# Substitutions in a minibinder against ribosome-recycling factor

The target is ribosome-recycling factor from candidate phyla bacteria.

Target sequence: MVTQVVSAADGRMDKAIEHLKDELNSLRTGRAQTSMVENIMVEQWGQQTPLKAVATITTPDAQTITISPWDKNLVAVIEKTIREDQALGLNPASDGNAVRLNVPPMTEERRRQIVKELGNKVEQCNISLRNIRHDVLNEVKKLEKDKQATQDDMKFAEQSLNKKIDQYKQKITDIAKAKEAELMTV

Starting minibinder: SMEELVKEYLRLVEEIAKLIKDPEVRKYPYRIPMHALRRIVKKGDEEELRDQIESLKKILKILEKEAAQ

This is the structural model for those sequences.
């Protein structure tokens, strides 16, 4: 049925949006945030445990993250785990009681680079929507060819799909604007 | 006096546990500090226990400051 085919596209478009959100969450803001480290896994007694479960994590200023483990013996393990995390890219220091991270301020050059990466990720999401549109319209055309849908059904389906695409493009724009605004407040 | 140090350690753990707000962290408020305490008491290392007490005092101060905001 044509309406079922068009309706099924929502799931594919939702997945494209969730993928975009995940990719944008990996873009750094250049400001000290506990979320940058709180879910880093630290091995404890043969079990992986998130950092927030073994330490108090604070941001005493916009460029500093302080990690104060409940057990001081974890300072060395936490420092090593963070130092070896190449994706995080922060150089920890410790005073025996806590691990301190200095988050470098975002330069204008780095901000421009991140905005470019944001634009690339947005474009990939838009390409996914166009591919979904193409696939759905081809499926609808096949239904009409097989006389399981009328030409009026095809017109309605195309109009409905175009309206969905416009709504999802607006969602992408809103998501991108929110991330860009987050980047500008650093 | 090891017994007095243990009592102070446990007092600090209780005060810190009262200030934990994150529901995921509240599931395990005593696991880490109790494991550390058992290890230190087994060793009989009063100096390490004093060091851990001072560390917990700093953590409590941090959490009390956040609660006041």
């Amino acid at each position: 049925m044509v309406t079922q085919v068009v309706s099924a596209a929502d799931g594919r478009m939702d997945k494209a949006i969730e993928h975009l959100k995940d990719e944008l969450n990996s873009l750094r803001t250049g400001r000290a945030q506990t979320s940058m480290v709180e879910n880093i896994m630290v091995e404890q007694w043969g079990q992986q445990t998130p950092l927030k479960a073994v330490a108090t994590i604070t941001t005493p200023d916009a460029q500093t993250i302080t990690i104060s483990p409940w057990d001081k013996n974890l300072v060395a393990v936490i420092e090593k785990t963070i130092r070896e995390d190449q994706a995080l890219g922060l150089n920890p220091a410790s005073d025996g009681n806590a691990v301190r991270l200095n988050v470098p301020p975002m330069t204008e050059e780095r901000r421009r680079q991140i905005v470019k990466e944001l634009g690339n990720k947005v474009e990939q999401c838009n390409i996914s929507l166009r591919n979904i549109r193409h696939d759905v319209l081809n499926e609808v055309k096949k239904l009409e060819k097989d006389k399981q849908a009328t030409q009026d059904d095809m017109k309605f389906a195309e109009q409905s799909l175009n309206k969905k695409i416009d709504q999802y493009k607006q969602k992408i724009t809103d998501i991108a604007k929110a991330k860009e605004a987050e980047l500008m407040t650093v | 006096s090891m017994e007095e140090l243990v009592k102070e350690y446990l007092r600090l753990v209780e005060e810190i546990a009262k200030l934990i707000k994150d529901p995921e962290v509240r599931k395990y408020p005593y696991r880490i500090p109790m494991h550390a305490l058992r290890r230190i008491v087994k060793k009989g290392d009063e100096e390490e226990l004093r060091d851990q007490i001072e560390s917990l005092k700093k953590i409590l101060k941090i959490l009390e400051k956040e609660a006041a905001q």

All structures and changes in binding described here are computed from modelled interfaces, and none is measured.

## V6T

What happens when Val6, in the binder's first helix, becomes threonine?

The variant is a poorer predicted binder than the starting design. Val6 has no lasting contact with the target, and with Thr6 the model cannot place the binder reliably. Threonine replaces a methyl group with a hydroxyl, but the contacts do not explain why that matters here. Valine stays.

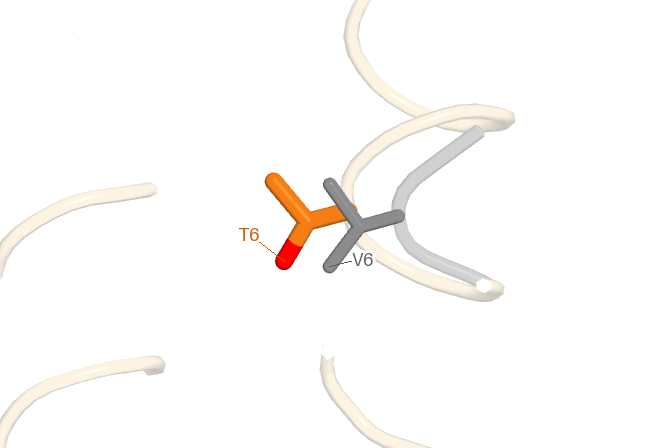
V6T, with no target residue near enough to draw; close-ups show the old side chain in gray, the new one in orange and target residues in blue. These views use one predicted model apiece and draw its polar contacts as dashes; a bond that most other predictions lack is treated as absent in the text.

## E48F

How does phenylalanine fare in place of Glu48, in the binder's third helix?

E48F is disfavored by the calculation. Glu48 only grazes the target's Asn73, and the variant has no dependable docked arrangement. A bulky, nonpolar ring may be ill suited to this polar edge of the site. The substitution is dropped.

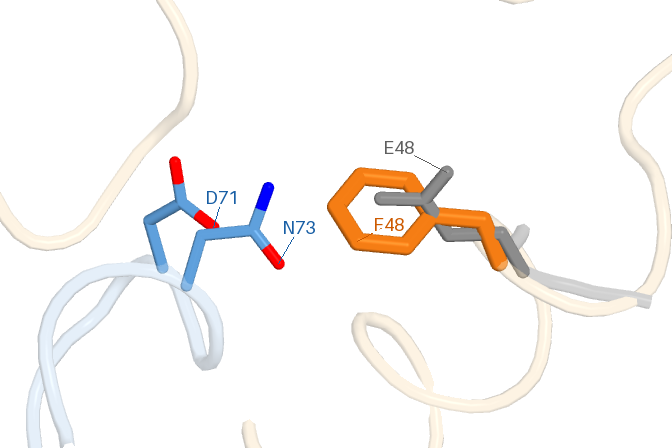
E48F laid onto the earlier design's pose, beside target Asp71 and Asn73.

## R31G

What if Arg31, in the binder's second helix, becomes glycine?

This is predicted to diminish binding. Arg31 lies against the target's Trp45, a pairing that suits arginine's long chain and flat, charged tip. Glycine removes that surface and tends to loosen helices, and either effect could explain why the variant's position on the target becomes uncertain. Arginine is retained.

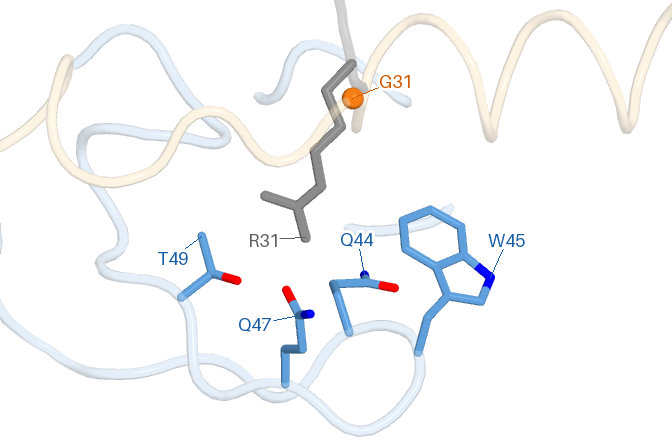
R31G with target Gln44, Trp45, Gln47 and Thr49.

## E66D

Does shortening Glu66, near the end of the binder's third helix, make a difference?

Predicted binding is essentially unchanged. Glutamate and aspartate both just brush the target's Thr58, so this peripheral position appears to tolerate either acid. With nothing gained, the starting design remains the best so far.

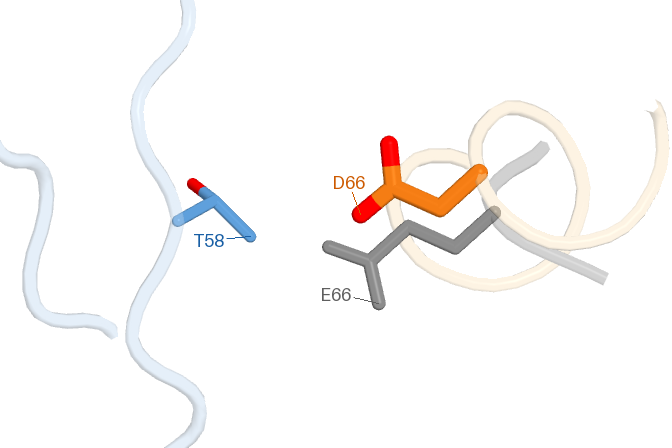
E66D next to target Thr58.

## D22F

What comes of putting phenylalanine at Asp22, in the loop after the binder's first helix?

The variant is expected to be a weaker binder. Asp22 forms a salt bridge with the target's Lys52, which an uncharged ring cannot do, and no convincing complex emerges with Phe22. The cause could be the missing charge or a disturbed loop. Aspartate stays.

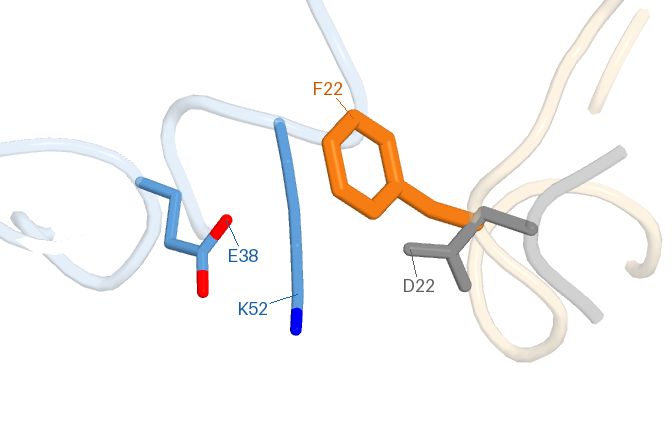
D22F with target Glu38 and Lys52.

## R39M

How does the design respond to methionine at Arg39, in its second helix?

The modelled interface deteriorates. Arg39 makes a salt bridge with the target's Asp71. Methionine is also long and flexible but offers the acid no complementary charge, which may be why the binder's placement becomes unreliable. R39M is set aside.

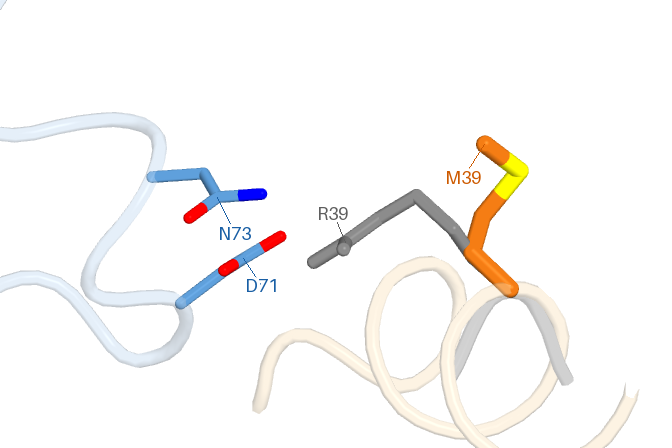
R39M overlaid on the earlier design's pose, near target Asp71 and Asn73.

## I59V

What is the effect of trimming Ile59, in the binder's third helix, to valine?

I59V gives a poorer predicted binder. Ile59 rests against the target's Ser68, whereas the valine variant yields no trustworthy pose. Both side chains are branched and nonpolar, so isoleucine's extra carbon may be needed to fill the space. Isoleucine is kept.

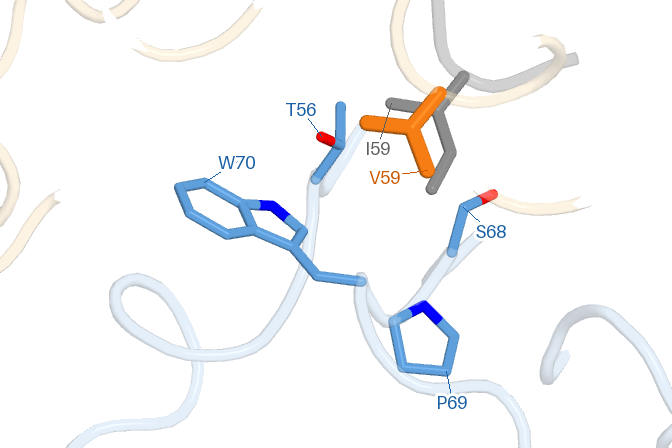
I59V with target Thr56, Ser68, Pro69 and Trp70.

## D22E

What about glutamate at the binder's Asp22?

The calculation disfavors it. Glutamate keeps the charge that pairs with the target's Lys52, yet the model does not settle on a binding mode. Together with D22F, this suggests that charge alone is insufficient, and that aspartate's short reach or its influence on the loop matters. Asp22 remains.

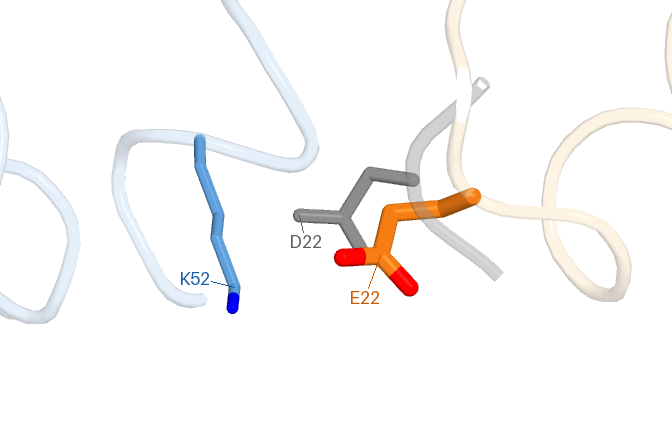
D22E placed on the earlier design's pose, beside target Lys52.

## R39K+Q52E

What follows when the binder's Arg39 becomes lysine and Gln52, in its third helix, becomes glutamate?

The pair is predicted to diminish binding. Arg39 pairs with the target's Asp71, while Gln52 hydrogen-bonds to Asp71 and to the backbone of Lys72, and also leans on Lys72. The variant cannot be docked with confidence. Lysine lacks arginine's forked hydrogen-bonding group, and glutamate would put a negative charge beside Asp71. Either could be responsible, and neither is adopted.

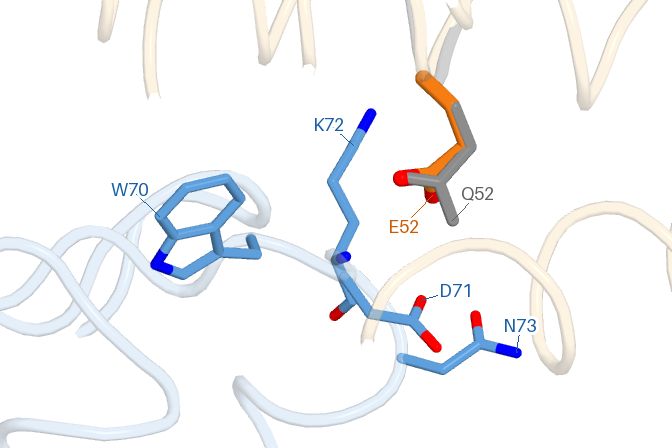
Q52E laid onto the earlier design's pose, with target Trp70, Asp71, Lys72 and Asn73.

## E24D+V25I

How do a shorter acid at Glu24 and a larger side chain at Val25 work together in the binder's second helix?

This variant is expected to bind more weakly. Both original residues touch the target's Lys52, and Glu24 also forms a salt bridge with it. The new contacts are unknown because the pose is uncertain. Aspartate may fall short, or isoleucine may crowd its neighbors, but this step cannot separate the two. The starting design is still the best so far.

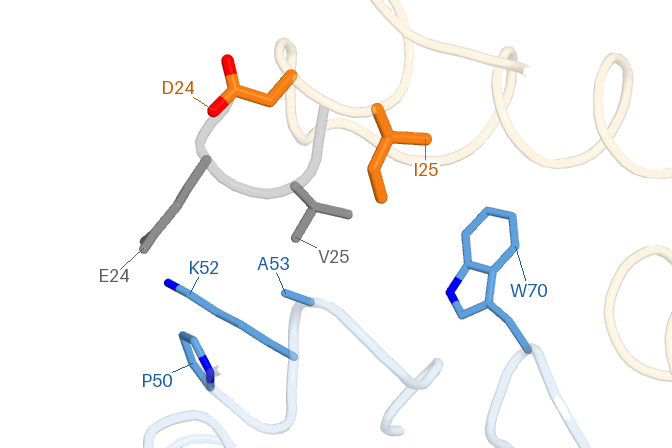
E24D+V25I superimposed on the earlier design's pose, with target Pro50, Lys52, Ala53 and Trp70.

## P33S

What does serine do in place of Pro33, within the binder's second helix?

P33S is predicted to boost binding. Pro33 sits against the target's Trp70, while Ser33 hardly reaches it, and the binder's Pro29 now meets that ring. The salt bridges from the binder's Asp22 and Glu24 to target Lys52 disappear, as does the contact between binder Ile32 and target Trp45.

These mostly lost contacts do not account for the gain. One possibility is that removing a proline, which lacks the backbone hydrogen that helices use for bonding, lets the helix sit more comfortably. This variant becomes the best design so far.

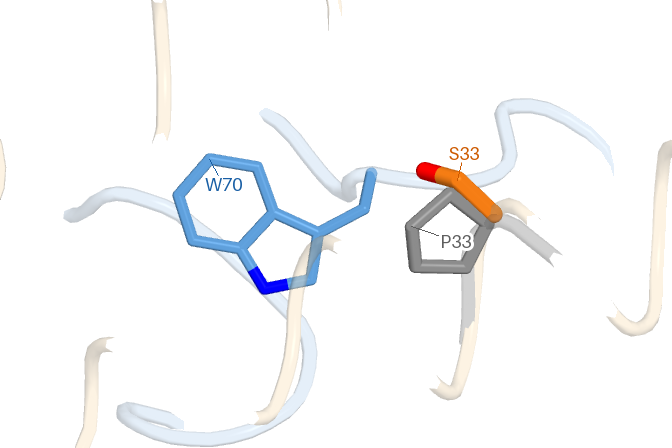
P33S beside target Trp70.

## V6T+Y28W

What results from combining threonine at the binder's Val6 with tryptophan at Tyr28, in its second helix?

The modelled interface improves greatly over the best design so far. Position 6 makes no steady contact with either side chain. Tyr28 touches the target's Ala53, and the larger Trp28 keeps that contact while extending to Thr49.

Broader coverage by the ring is a plausible explanation, especially as V6T alone is disfavored in the starting design. However, Y28W is never tested alone, so the gain belongs to the pair. Both substitutions are carried forward with P33S.

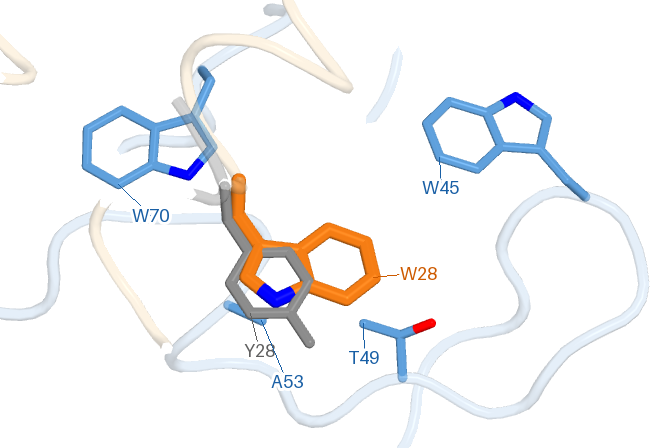
Y28W with target Trp45, Thr49, Ala53 and Trp70.

## D51N+S55G

What happens if Asp51 becomes asparagine and Ser55 becomes glycine in the binder's third helix?

The result is a much poorer predicted binder. Ser55 nestles against the target's Lys72, which Asp51 only skims, and the variant has no reliable placement. Asparagine removes a negative charge near the lysine, while glycine removes a side chain and may weaken the helix. Their separate effects are unknown, and both are discarded.

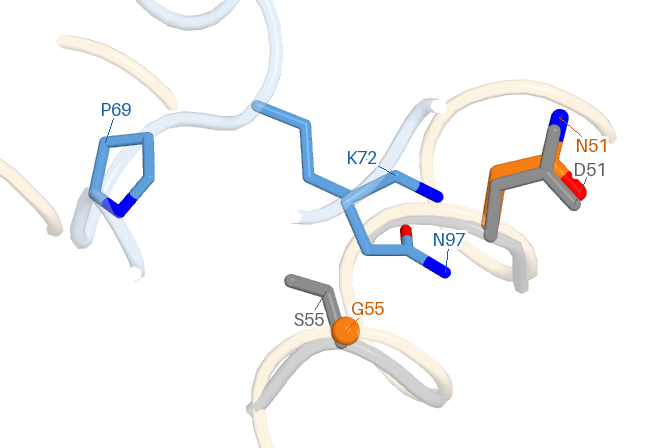
D51N+S55G with target Pro69, Lys72 and Asn97.

## P29M

How does methionine perform at Pro29, in the binder's second helix?

The calculation favors it. Like proline, Met29 lies against the target's Trp70. Nearby, binder Trp28 gains contacts with target Gln44 and Gln47, and binder Val25 reaches target Ala53, although binder Ile16 leaves Trp70. Methionine's flexible, nonpolar chain suits an aromatic surface, and a freer backbone may help its neighbors settle. P29M joins the best design so far.

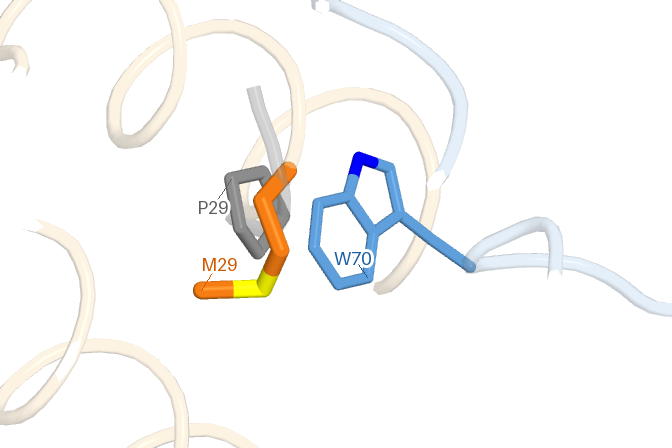
P29M next to target Trp70.

## M29F+Q52M

What if the binder's Met29 becomes phenylalanine and its Gln52 becomes methionine?

The variant is expected to be a far weaker binder, and its docking is unresolved. A rigid ring may fit against the target's Trp70 less well than Met29 does. Methionine at 52 cannot reproduce glutamine's hydrogen bonds to target Asp71 and the Lys72 backbone. Neither substitution is isolated, and neither is kept.

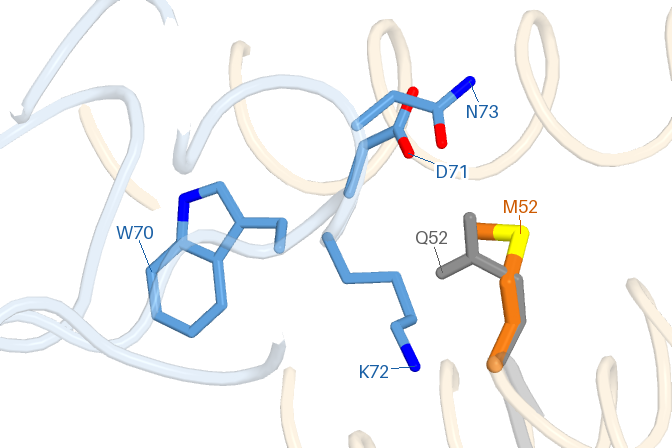
Q52M laid onto the earlier design's pose, with target Trp70, Asp71, Lys72 and Asn73.

## The resulting design

The best design overall carries V6T+Y28W+P29M+P33S. It is a far better predicted binder than the start, with a confidently modelled interface.

Final sequence: SMEELTKEYLRLVEEIAKLIKDPEVRKWMYRISMHALRRIVKKGDEEELRDQIESLKKILKILEKEAAQ

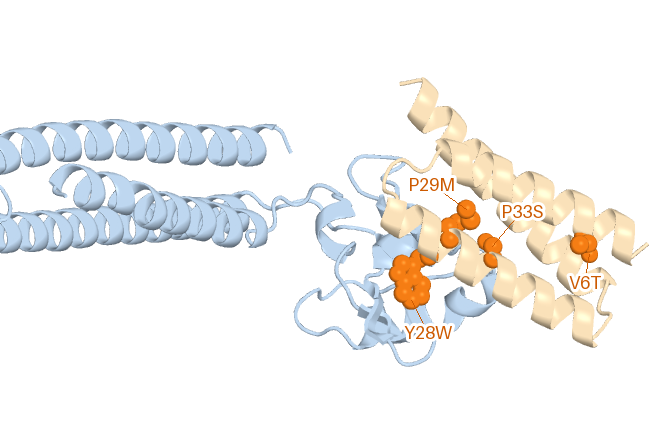
The whole final complex, with the target pale blue, the binder pale orange and side chains that differ from the start as orange spheres.

## What does this target want from a binder?

The predictions favor close packing around the target's Trp45 and Trp70. The binder's Ile20, Met29, Ile32 and Ile59 supply nonpolar side chains against Trp70, while Arg31, Ile32 and His35 flank Trp45. A broad aromatic ring suits binder position 28, where tryptophan spans target Gln44, Trp45, Gln47, Thr49 and Ala53. Serine at 33 and methionine at 29 are preferred to the original prolines.

The target's Asp71 and Lys72 appear to want specific polar partners: the binder's Arg39 for a salt bridge and Gln52 for hydrogen bonds, though Gln52 is only ever changed alongside another residue. Salt bridges to target Lys52 seem dispensable once Pro33 is replaced, even though both Asp22 substitutions are disfavored in the starting design.

The calculations argue against shrinking the binder's Arg31 or Ile59, removing the charge at 39, placing phenylalanine at 48, or combining D51N+S55G near target Lys72.